Mutations in a nanobody designed against a Brucella anthropi DUF2958 protein

The target was the DUF2958 domain-containing protein from Brucella anthropi: MLLTPQQRLKLAENNRNCEADHPPVVKLFVPNTKAMWLLKDMLPDGDMCFGLCDLGLGEPELGYVSLKELEQLLIFNLWRVERDDSFQTDLPLSKWTAAARIAGSIIDPE

The starting nanobody, numbered sequentially along its chain, was: QVQLQESGGGLVQAGGSLRLSCAASGTNIRYYRMGWYRQAPGKEREFVATINYEGTTFYADSVKGRFTISRDNAKNTVYLQMNSLKPEDTAVYYCAVERRGLPGEDYWGQGTQVTVSS

A model of the two together, with the target as the first chain:
Amino acid sequence: MLLTPQQRLKLAENNRNCEADHPPVVKLFVPNTKAMWLLKDMLPDGDMCFGLCDLGLGEPELGYVSLKELEQLLIFNLWRVERDDSFQTDLPLSKWTAAARIAGSIIDPE
Amino acid sequence: QVQLQESGGGLVQAGGSLRLSCAASGTNIRYYRMGWYRQAPGKEREFVATINYEGTTFYADSVKGRFTISRDNAKNTVYLQMNSLKPEDTAVYYCAVERRGLPGEDYWGQGTQVTVSS
């Protein structure tokens, strides 16, 4: 289970006002890679999430990603997507996005 | 499995118009960047147009002002309206879906031939 019940609830709550510039709720990553996702909200289907996606290729961008596909992802037949349980932020997703576009990767804006 | 099927190609006189369609199955295109690319004989495949999940479009300079990419999410289909066609637009046109939130290769259609006669 990639998300906690509290994270799923918060992502769904954010989607009810999806135009607001909510902070990302959860950070996902793949160990030993630069791949990272900051998820802001989740559609009513309980699967499609919106957030800042960084595949480690210098082009972080906003977009949709399926939780089911993230759970099935296996990099180099070795590494899976994991949750960063220490991630917490009050900064809106737009601040994270702006900093990432300048840096070419997701970085803490502050 | 993701499948893309292009249609709408054919033979047209210079100055004419064609509308290409790309019907997708096995994925919901509303979430992804969709693109059109083309390849003329003896040349590398080149970018033509993209449309992202918000509907924002981007075009190659050679087609800007003449071609319009659009999408119909309800039909899971992307379109390329090609106006003021020139002989240099002759190519096989390919549709692609770019799932930018996941690592891996893009998905491509088989292509549809567009031939513009002078």

All structures and outcomes described here were computed from a model, and none was verified by measurement.

The first mutant was Tyr31→Ser/Leu102→Trp. In the starting binder, Tyr31 of CDR1 lay against target Leu43, Met48 and Tyr64, and Leu102 of CDR3 against target Val65, Glu69 and Leu70. The mutant was predicted to bind far more weakly than the start, which remained the running best. It could not be placed reliably on the target. Losing a ring at 31 or crowding the site at 102 could each have been responsible.

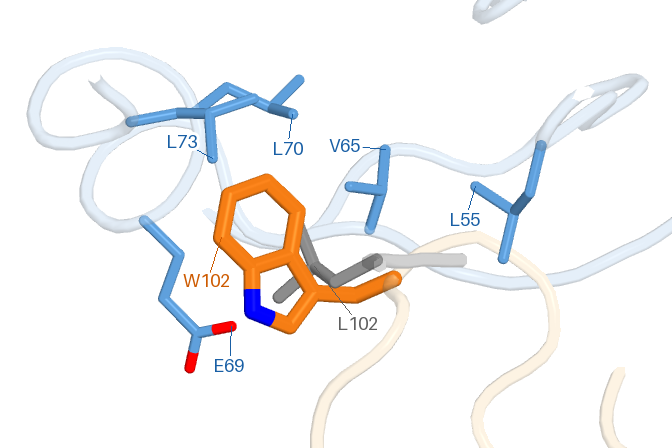
Leu102→Trp, with the old side chain in gray, the new one in orange, and target residues including Val65, Glu69 and Leu70 in blue. Only one of the repeated predictions is pictured each time, with dashes for its possible hydrogen bonds; the text counts only contacts that most of the models share.

Arg100→Tyr/Leu102→Phe changed the same leucine along with CDR3 Arg100, which formed salt bridges to target Glu59 and Glu61. The pair was computed to be strongly unfavorable, and no dependable binding mode emerged. Tyrosine cannot supply a positive charge to those glutamates, though the bulkier phenylalanine may also have contributed.

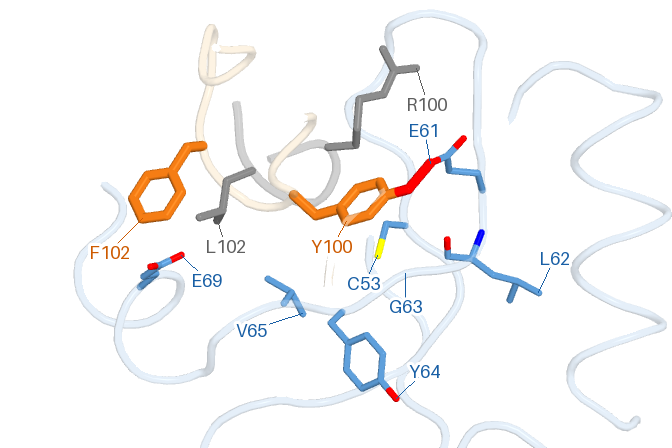
Arg100→Tyr/Leu102→Phe, with target Glu61, Tyr64, Val65 and Glu69.

In Gly101→Ala/Pro103→Leu, also in CDR3, the original glycine made a backbone hydrogen bond to target Trp37 and the proline rested on target Leu73. The mutations were predicted to impair binding severely, leaving the binder's position uncertain. Glycine and proline both have unusual backbone preferences, so replacing them may have reshaped the loop.

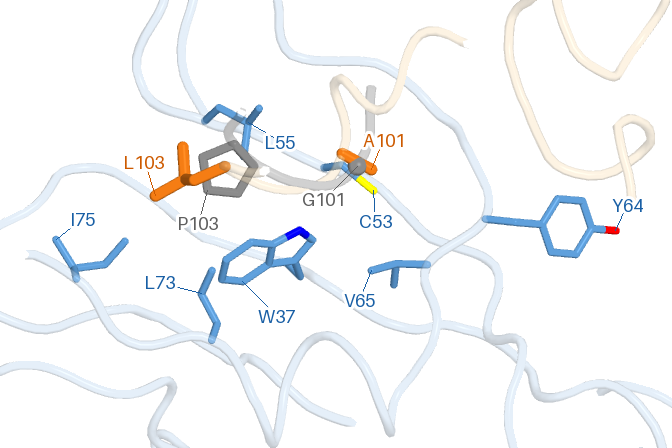
Gly101→Ala/Pro103→Leu, with target Trp37, Leu55, Leu73 and Ile75.

Tyr31→Phe/Pro103→Ser removed the hydroxyl from the ring beside target Leu43, Met48 and Tyr64 and replaced the proline on target Leu73. This mutant was predicted to bind more weakly. Phe31 kept the tyrosine's partners, but Ser103 only grazed Leu73. Elsewhere in CDR3, Arg100 lost target Glu59, Gly101 lost target Trp37, Leu102 lost target Val65, and Glu98 approached the like-charged target Glu61. The pattern suggested a shifted loop, although neither mutation was tested alone.

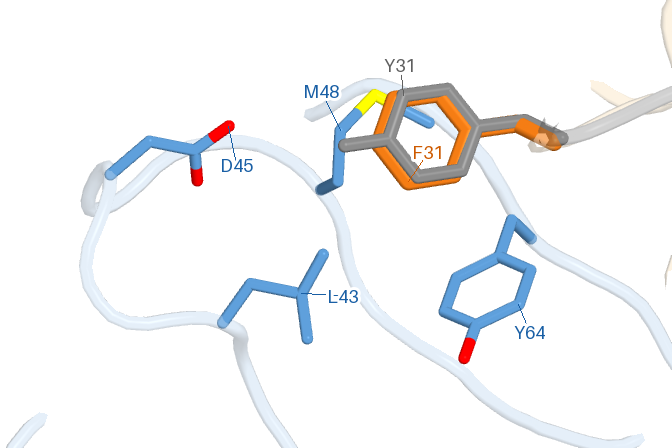
Tyr31→Phe, with target Leu43, Asp45, Met48 and Tyr64.

Next came Arg33→Asn/Leu102→His. Arg33 in CDR1 had paired with target Glu61, while Leu102 sat among target Val65, Glu69 and Leu70. The change was computed to be very unfavorable and gave no trustworthy complex. Removing a salt bridge and putting a polar ring on a partly hydrophobic patch were both plausible costs.

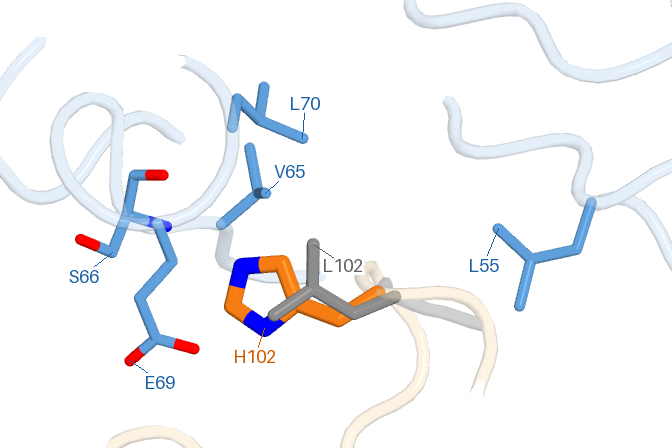
Leu102→His, with target Val65, Glu69 and Leu70.

Glu54→Asp shortened a CDR2 side chain that had no stable contact with the target. It was predicted to improve binding and was carried forward as the running best. Asp54 had no stable partner either, so its contacts did not explain the gain.

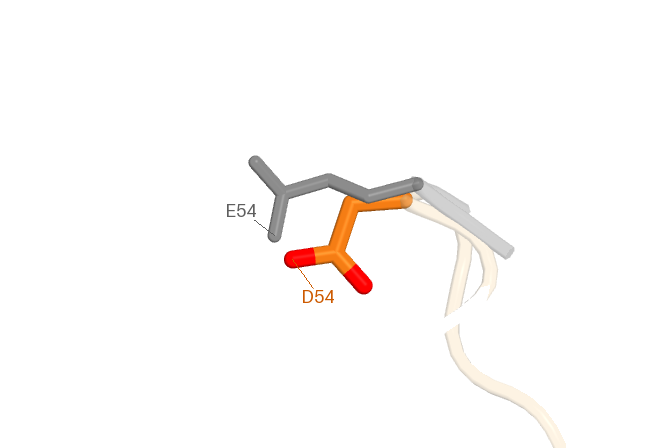
Glu54→Asp, with no target residue near enough to be drawn.

Asn28→Asp/Tyr53→Ile/Arg99→Asn spanned all three CDRs. Asn28 had no lasting contact, Tyr53 covered target Phe50, Leu62, Gly63 and Tyr64, and Arg99 formed a salt bridge with target Glu69. The mutant was predicted to bind much more weakly. Ile53 kept the tyrosine's partners except Leu62, while neither Asp28 nor Asn99 engaged the target. Binder Arg33 and Arg100 lost their bridges to target Glu61, and Tyr31 left target Met48. A less positive binder may have suited this acidic surface poorly, but the mutations' effects could not be separated.

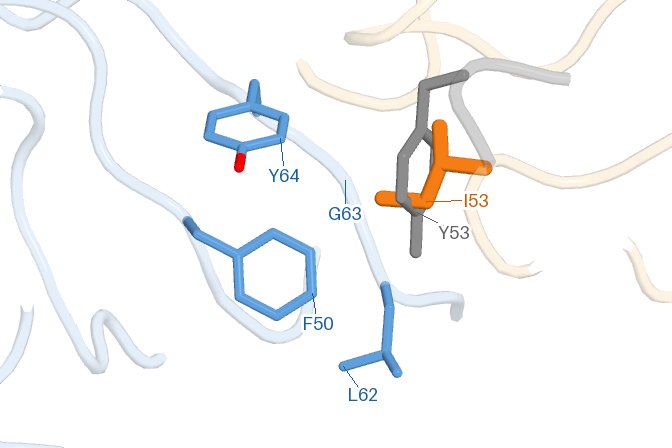
Tyr53→Ile, with target Phe50, Leu62, Gly63 and Tyr64.

Tyr53→Ile/Thr56→Ser/Pro103→Trp altered that CDR2 tyrosine, a nearby threonine without a regular partner, and the proline, which now touched target Leu73 and Ile75. Together they were predicted to impair binding greatly. The modelled complex was too uncertain to show why.

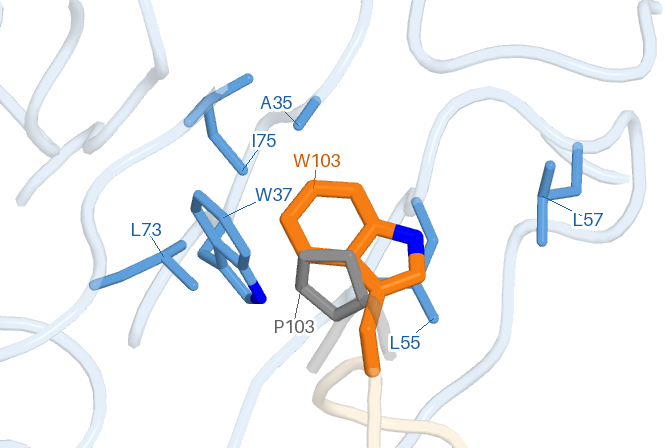
Pro103→Trp, with target Ala35, Trp37, Leu55, Leu73 and Ile75.

Tyr53→Ile was then made alone, replacing the ring over target Phe50 and Leu62 through Tyr64. It was computed to be highly unfavorable, with no well-defined placement. In this background the broad aromatic side chain apparently gave support that a smaller, branched one could not.

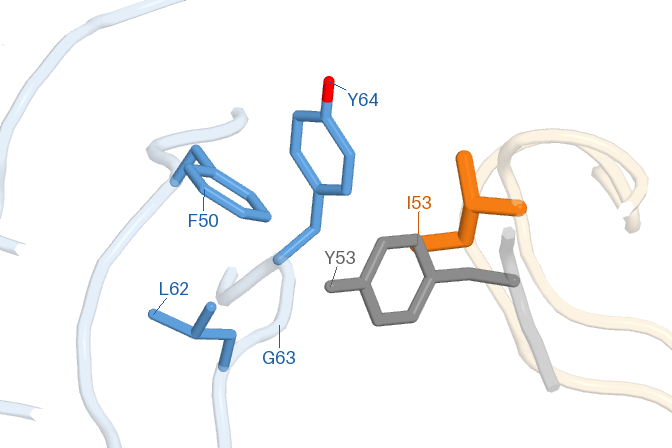
Tyr53→Ile, beside target Phe50, Leu62, Gly63 and Tyr64.

Thr56→Ser, also made alone, removed a methyl group from a residue with no persistent target contact. Predicted binding was essentially unchanged, and the running best kept threonine. Ser56 found no partner, and the loss of contact between binder Pro103 and target Ile75 seemed to matter little.

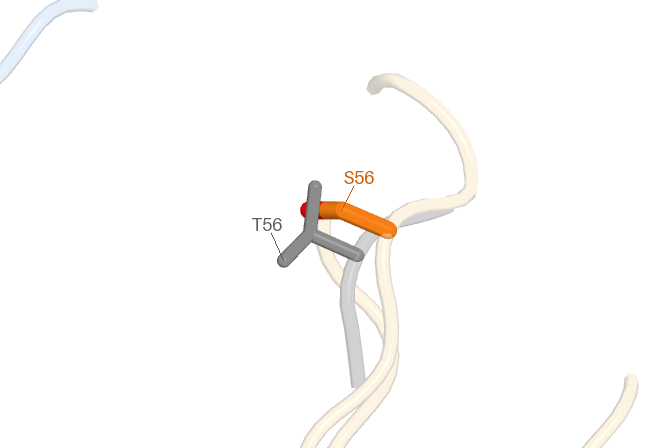
Thr56→Ser, with no target residue close enough to show.

Tyr31→Phe/Tyr32→Lys/Leu102→Gly revisited the tyrosine by target Leu43 and the leucine by target Val65, and added binder Tyr32, which only brushed target Met48, Tyr64 and Glu69. The mutant was predicted to bind far more weakly and had no reliable orientation. Deleting the leucine side chain may have left a gap, though the CDR1 mutations could have shared the blame.

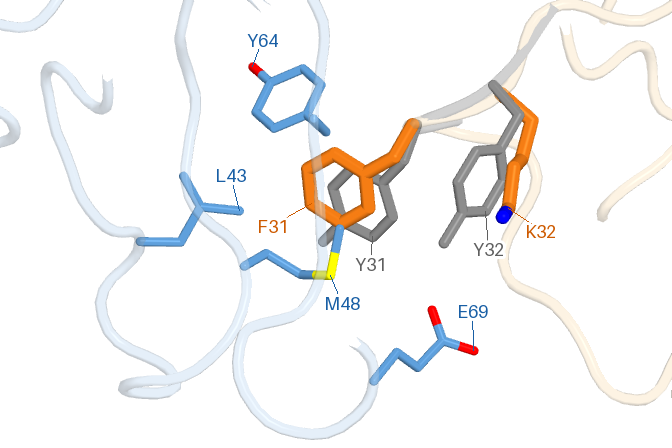
Tyr31→Phe/Tyr32→Lys, laid onto the earlier design's pose, with target Leu43, Met48, Tyr64 and Glu69.

Tyr53→Ile/Pro103→Trp/Glu105→Gly replaced the tyrosine over target Phe50, the proline on target Leu73 and Ile75, and a CDR3 glutamate with no stable contact. This mutant was predicted to bind more tightly and became the running best. Trp103 spread across target Ala35, Trp37, Leu55 and Leu73 and hydrogen-bonded to the Leu55 backbone, while Ile53 held target Phe50, Gly63 and Tyr64. Binder Arg33 switched from target Glu61 to Glu59. Glu61 also lost its bridge to binder Arg100, but met binder Asn52 and came near the like-charged Asp54. Binder Tyr31 lost target Met48.

The indole seemed well suited to a hydrophobic patch with an available backbone acceptor. Yet Ile53 and Trp103 had fared badly together when accompanied by Ser56 and Glu105. Gly105 may therefore have enabled this arrangement, by loosening the loop or removing a negative charge, but the gain could be assigned only to the combination.

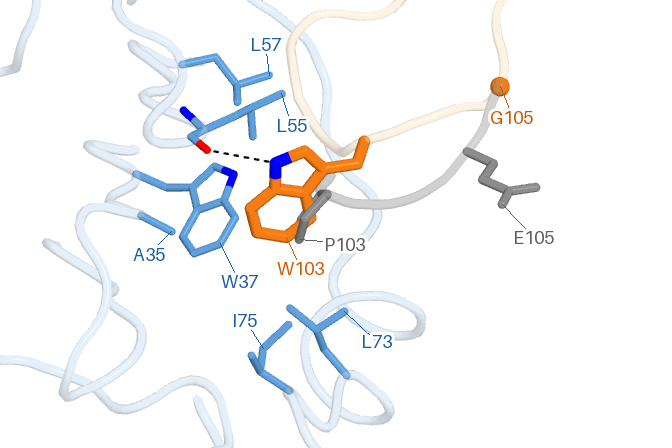
Pro103→Trp/Glu105→Gly, with target Ala35, Trp37, Leu55 and Leu73.

Tyr31→Leu/Phe58→Asn followed. Tyr31 now touched target Leu43 and Tyr64, and Phe58 in CDR2 made only glancing contact with target Glu61 and Arg101. The pair was computed to be favorable, and both mutations joined the running best. Leu31 retained only Tyr64, and Asn58 had no consistent partner, so the contacts offered no clear reason for the improvement.

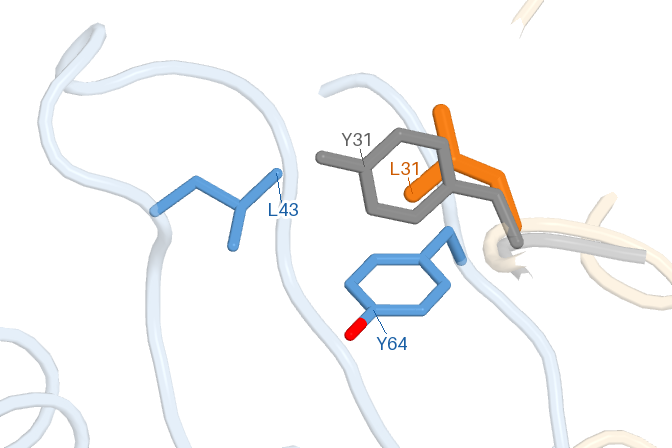
Tyr31→Leu, with target Leu43 and Tyr64.

Before Thr56→Arg/Leu102→Val, the threonine lay against target Arg101 and hydrogen-bonded to it, and the leucine leaned on target Glu69. The mutations were predicted to impair binding sharply. Arg56 put a positive charge beside Arg101, and Val102 scarcely reached target Leu55, Val65, Glu69 and Leu70. Binder Leu31 gained target Met48, but Arg33 and Asn52 lost target Glu59 and Glu61, respectively. Charge repulsion and looser packing were both likely contributors.

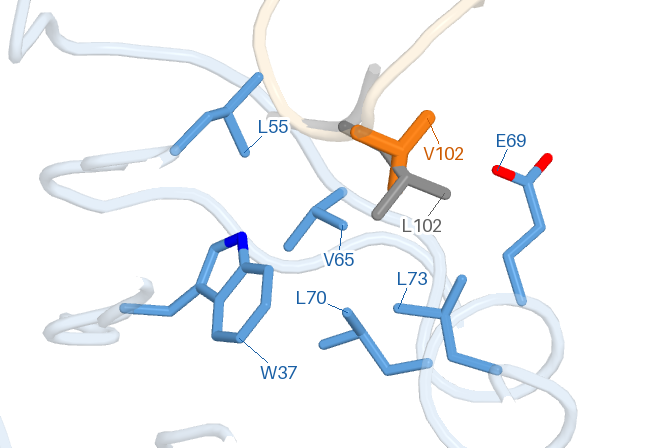
Leu102→Val, with target Leu55, Val65, Glu69 and Leu70.

Arg33→Glu/Leu102→Tyr exchanged the arginine paired with target Glu59 and the leucine against target Glu69. The result was computed to be strongly unfavorable, without a credible bound arrangement. A glutamate facing the target's acidic residues was probably repelled, and tyrosine may have been too large for its site.

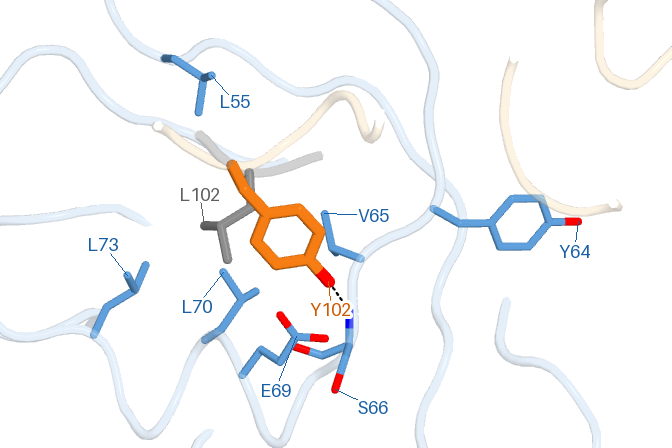
Leu102→Tyr, with target Val65, Glu69, Leu70 and Leu73.

Arg99→Tyr/Gly101→Asp changed the CDR3 residues that formed a salt bridge to target Glu69 and a backbone hydrogen bond to target Trp37. The mutant was predicted to bind much more weakly, and its placement was unresolved. Both mutations made the loop less positive, and a side chain at 101 may also have lacked room.

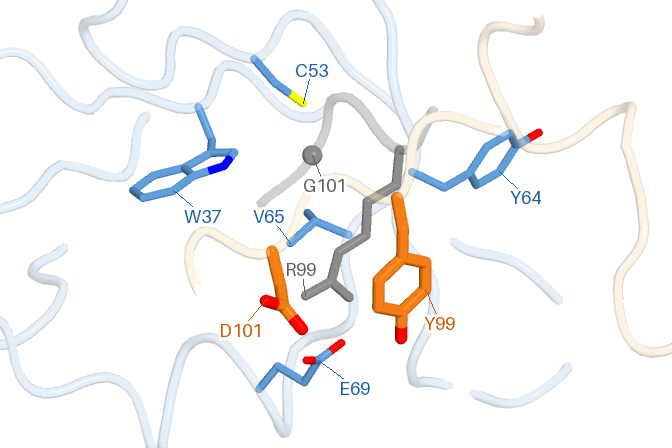
Arg99→Tyr/Gly101→Asp, laid onto the earlier design's pose, with target Trp37, Val65 and Glu69.

Arg33→Lys/Leu102→Ile kept the charge of the residue paired with target Glu59 and the hydrophobicity of the one on target Glu69. It was predicted to impair binding greatly. Ile102 touched target Glu69, Leu70 and Leu73, binder Leu31 gained target Leu43 and Met48, and Trp103 reached target Val30. However, Lys33 held no partner, binder Asn52 lost target Glu61, and Ile53 lost target Phe50. Arginine's reach and forked head may have mattered beyond its charge, although isoleucine could also have shifted the binder.

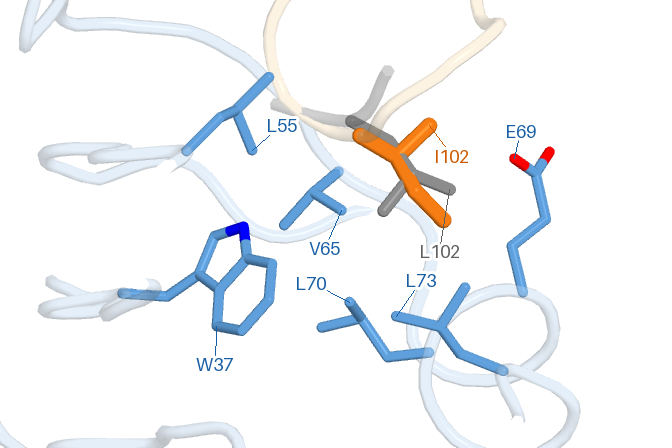
Leu102→Ile, with target Glu69, Leu70 and Leu73.

The best design overall carried Tyr31→Leu/Tyr53→Ile/Glu54→Asp/Phe58→Asn/Pro103→Trp/Glu105→Gly. It had a confidently modelled interface and was predicted to bind far more tightly than the start. Its sequence was: QVQLQESGGGLVQAGGSLRLSCAASGTNIRLYRMGWYRQAPGKEREFVATINIDGTTNYADSVKGRFTISRDNAKNTVYLQMNSLKPEDTAVYYCAVERRGLWGGDYWGQGTQVTVSS

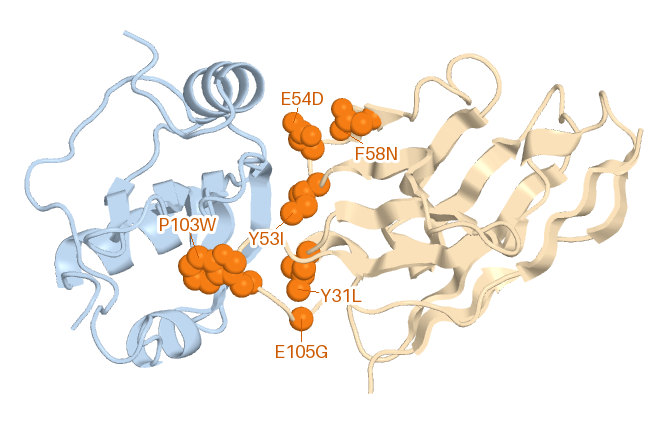
The whole final complex, with the target in pale blue, the binder in pale orange, and side chains that differ from the start as orange spheres.

The predictions favored a binder that met the target's glutamates with arginines: Arg33 and Arg100 at target Glu59, and Arg99 at target Glu69. In CDR3 they favored glycine at 101, its backbone bonded to target Trp37, and leucine at 102. Tryptophan at 103 covered target Ala35, Trp37, Leu55, Leu73 and Ile75, but was favorable only in combination with Gly105 and Ile53. Hydrophobic side chains at binder positions 31 and 53 met target Tyr64, with 53 also reaching Phe50. Short polar residues in CDR2 completed the interface: Asn52 hydrogen-bonded to target Glu61, while Asp54 and Thr56 held target Arg101 through a salt bridge and a hydrogen bond.

The predictions disfavored mutants that replaced those arginines, added a side chain at 101, put a positive charge at 56, or introduced Ile53 alone. Every mutant that replaced Leu102 was also computed to be far less favorable, whether the new residue was larger, smaller or similar in size. Apart from Ile53, these cautions came from combined mutations, so they applied less certainly to any single position.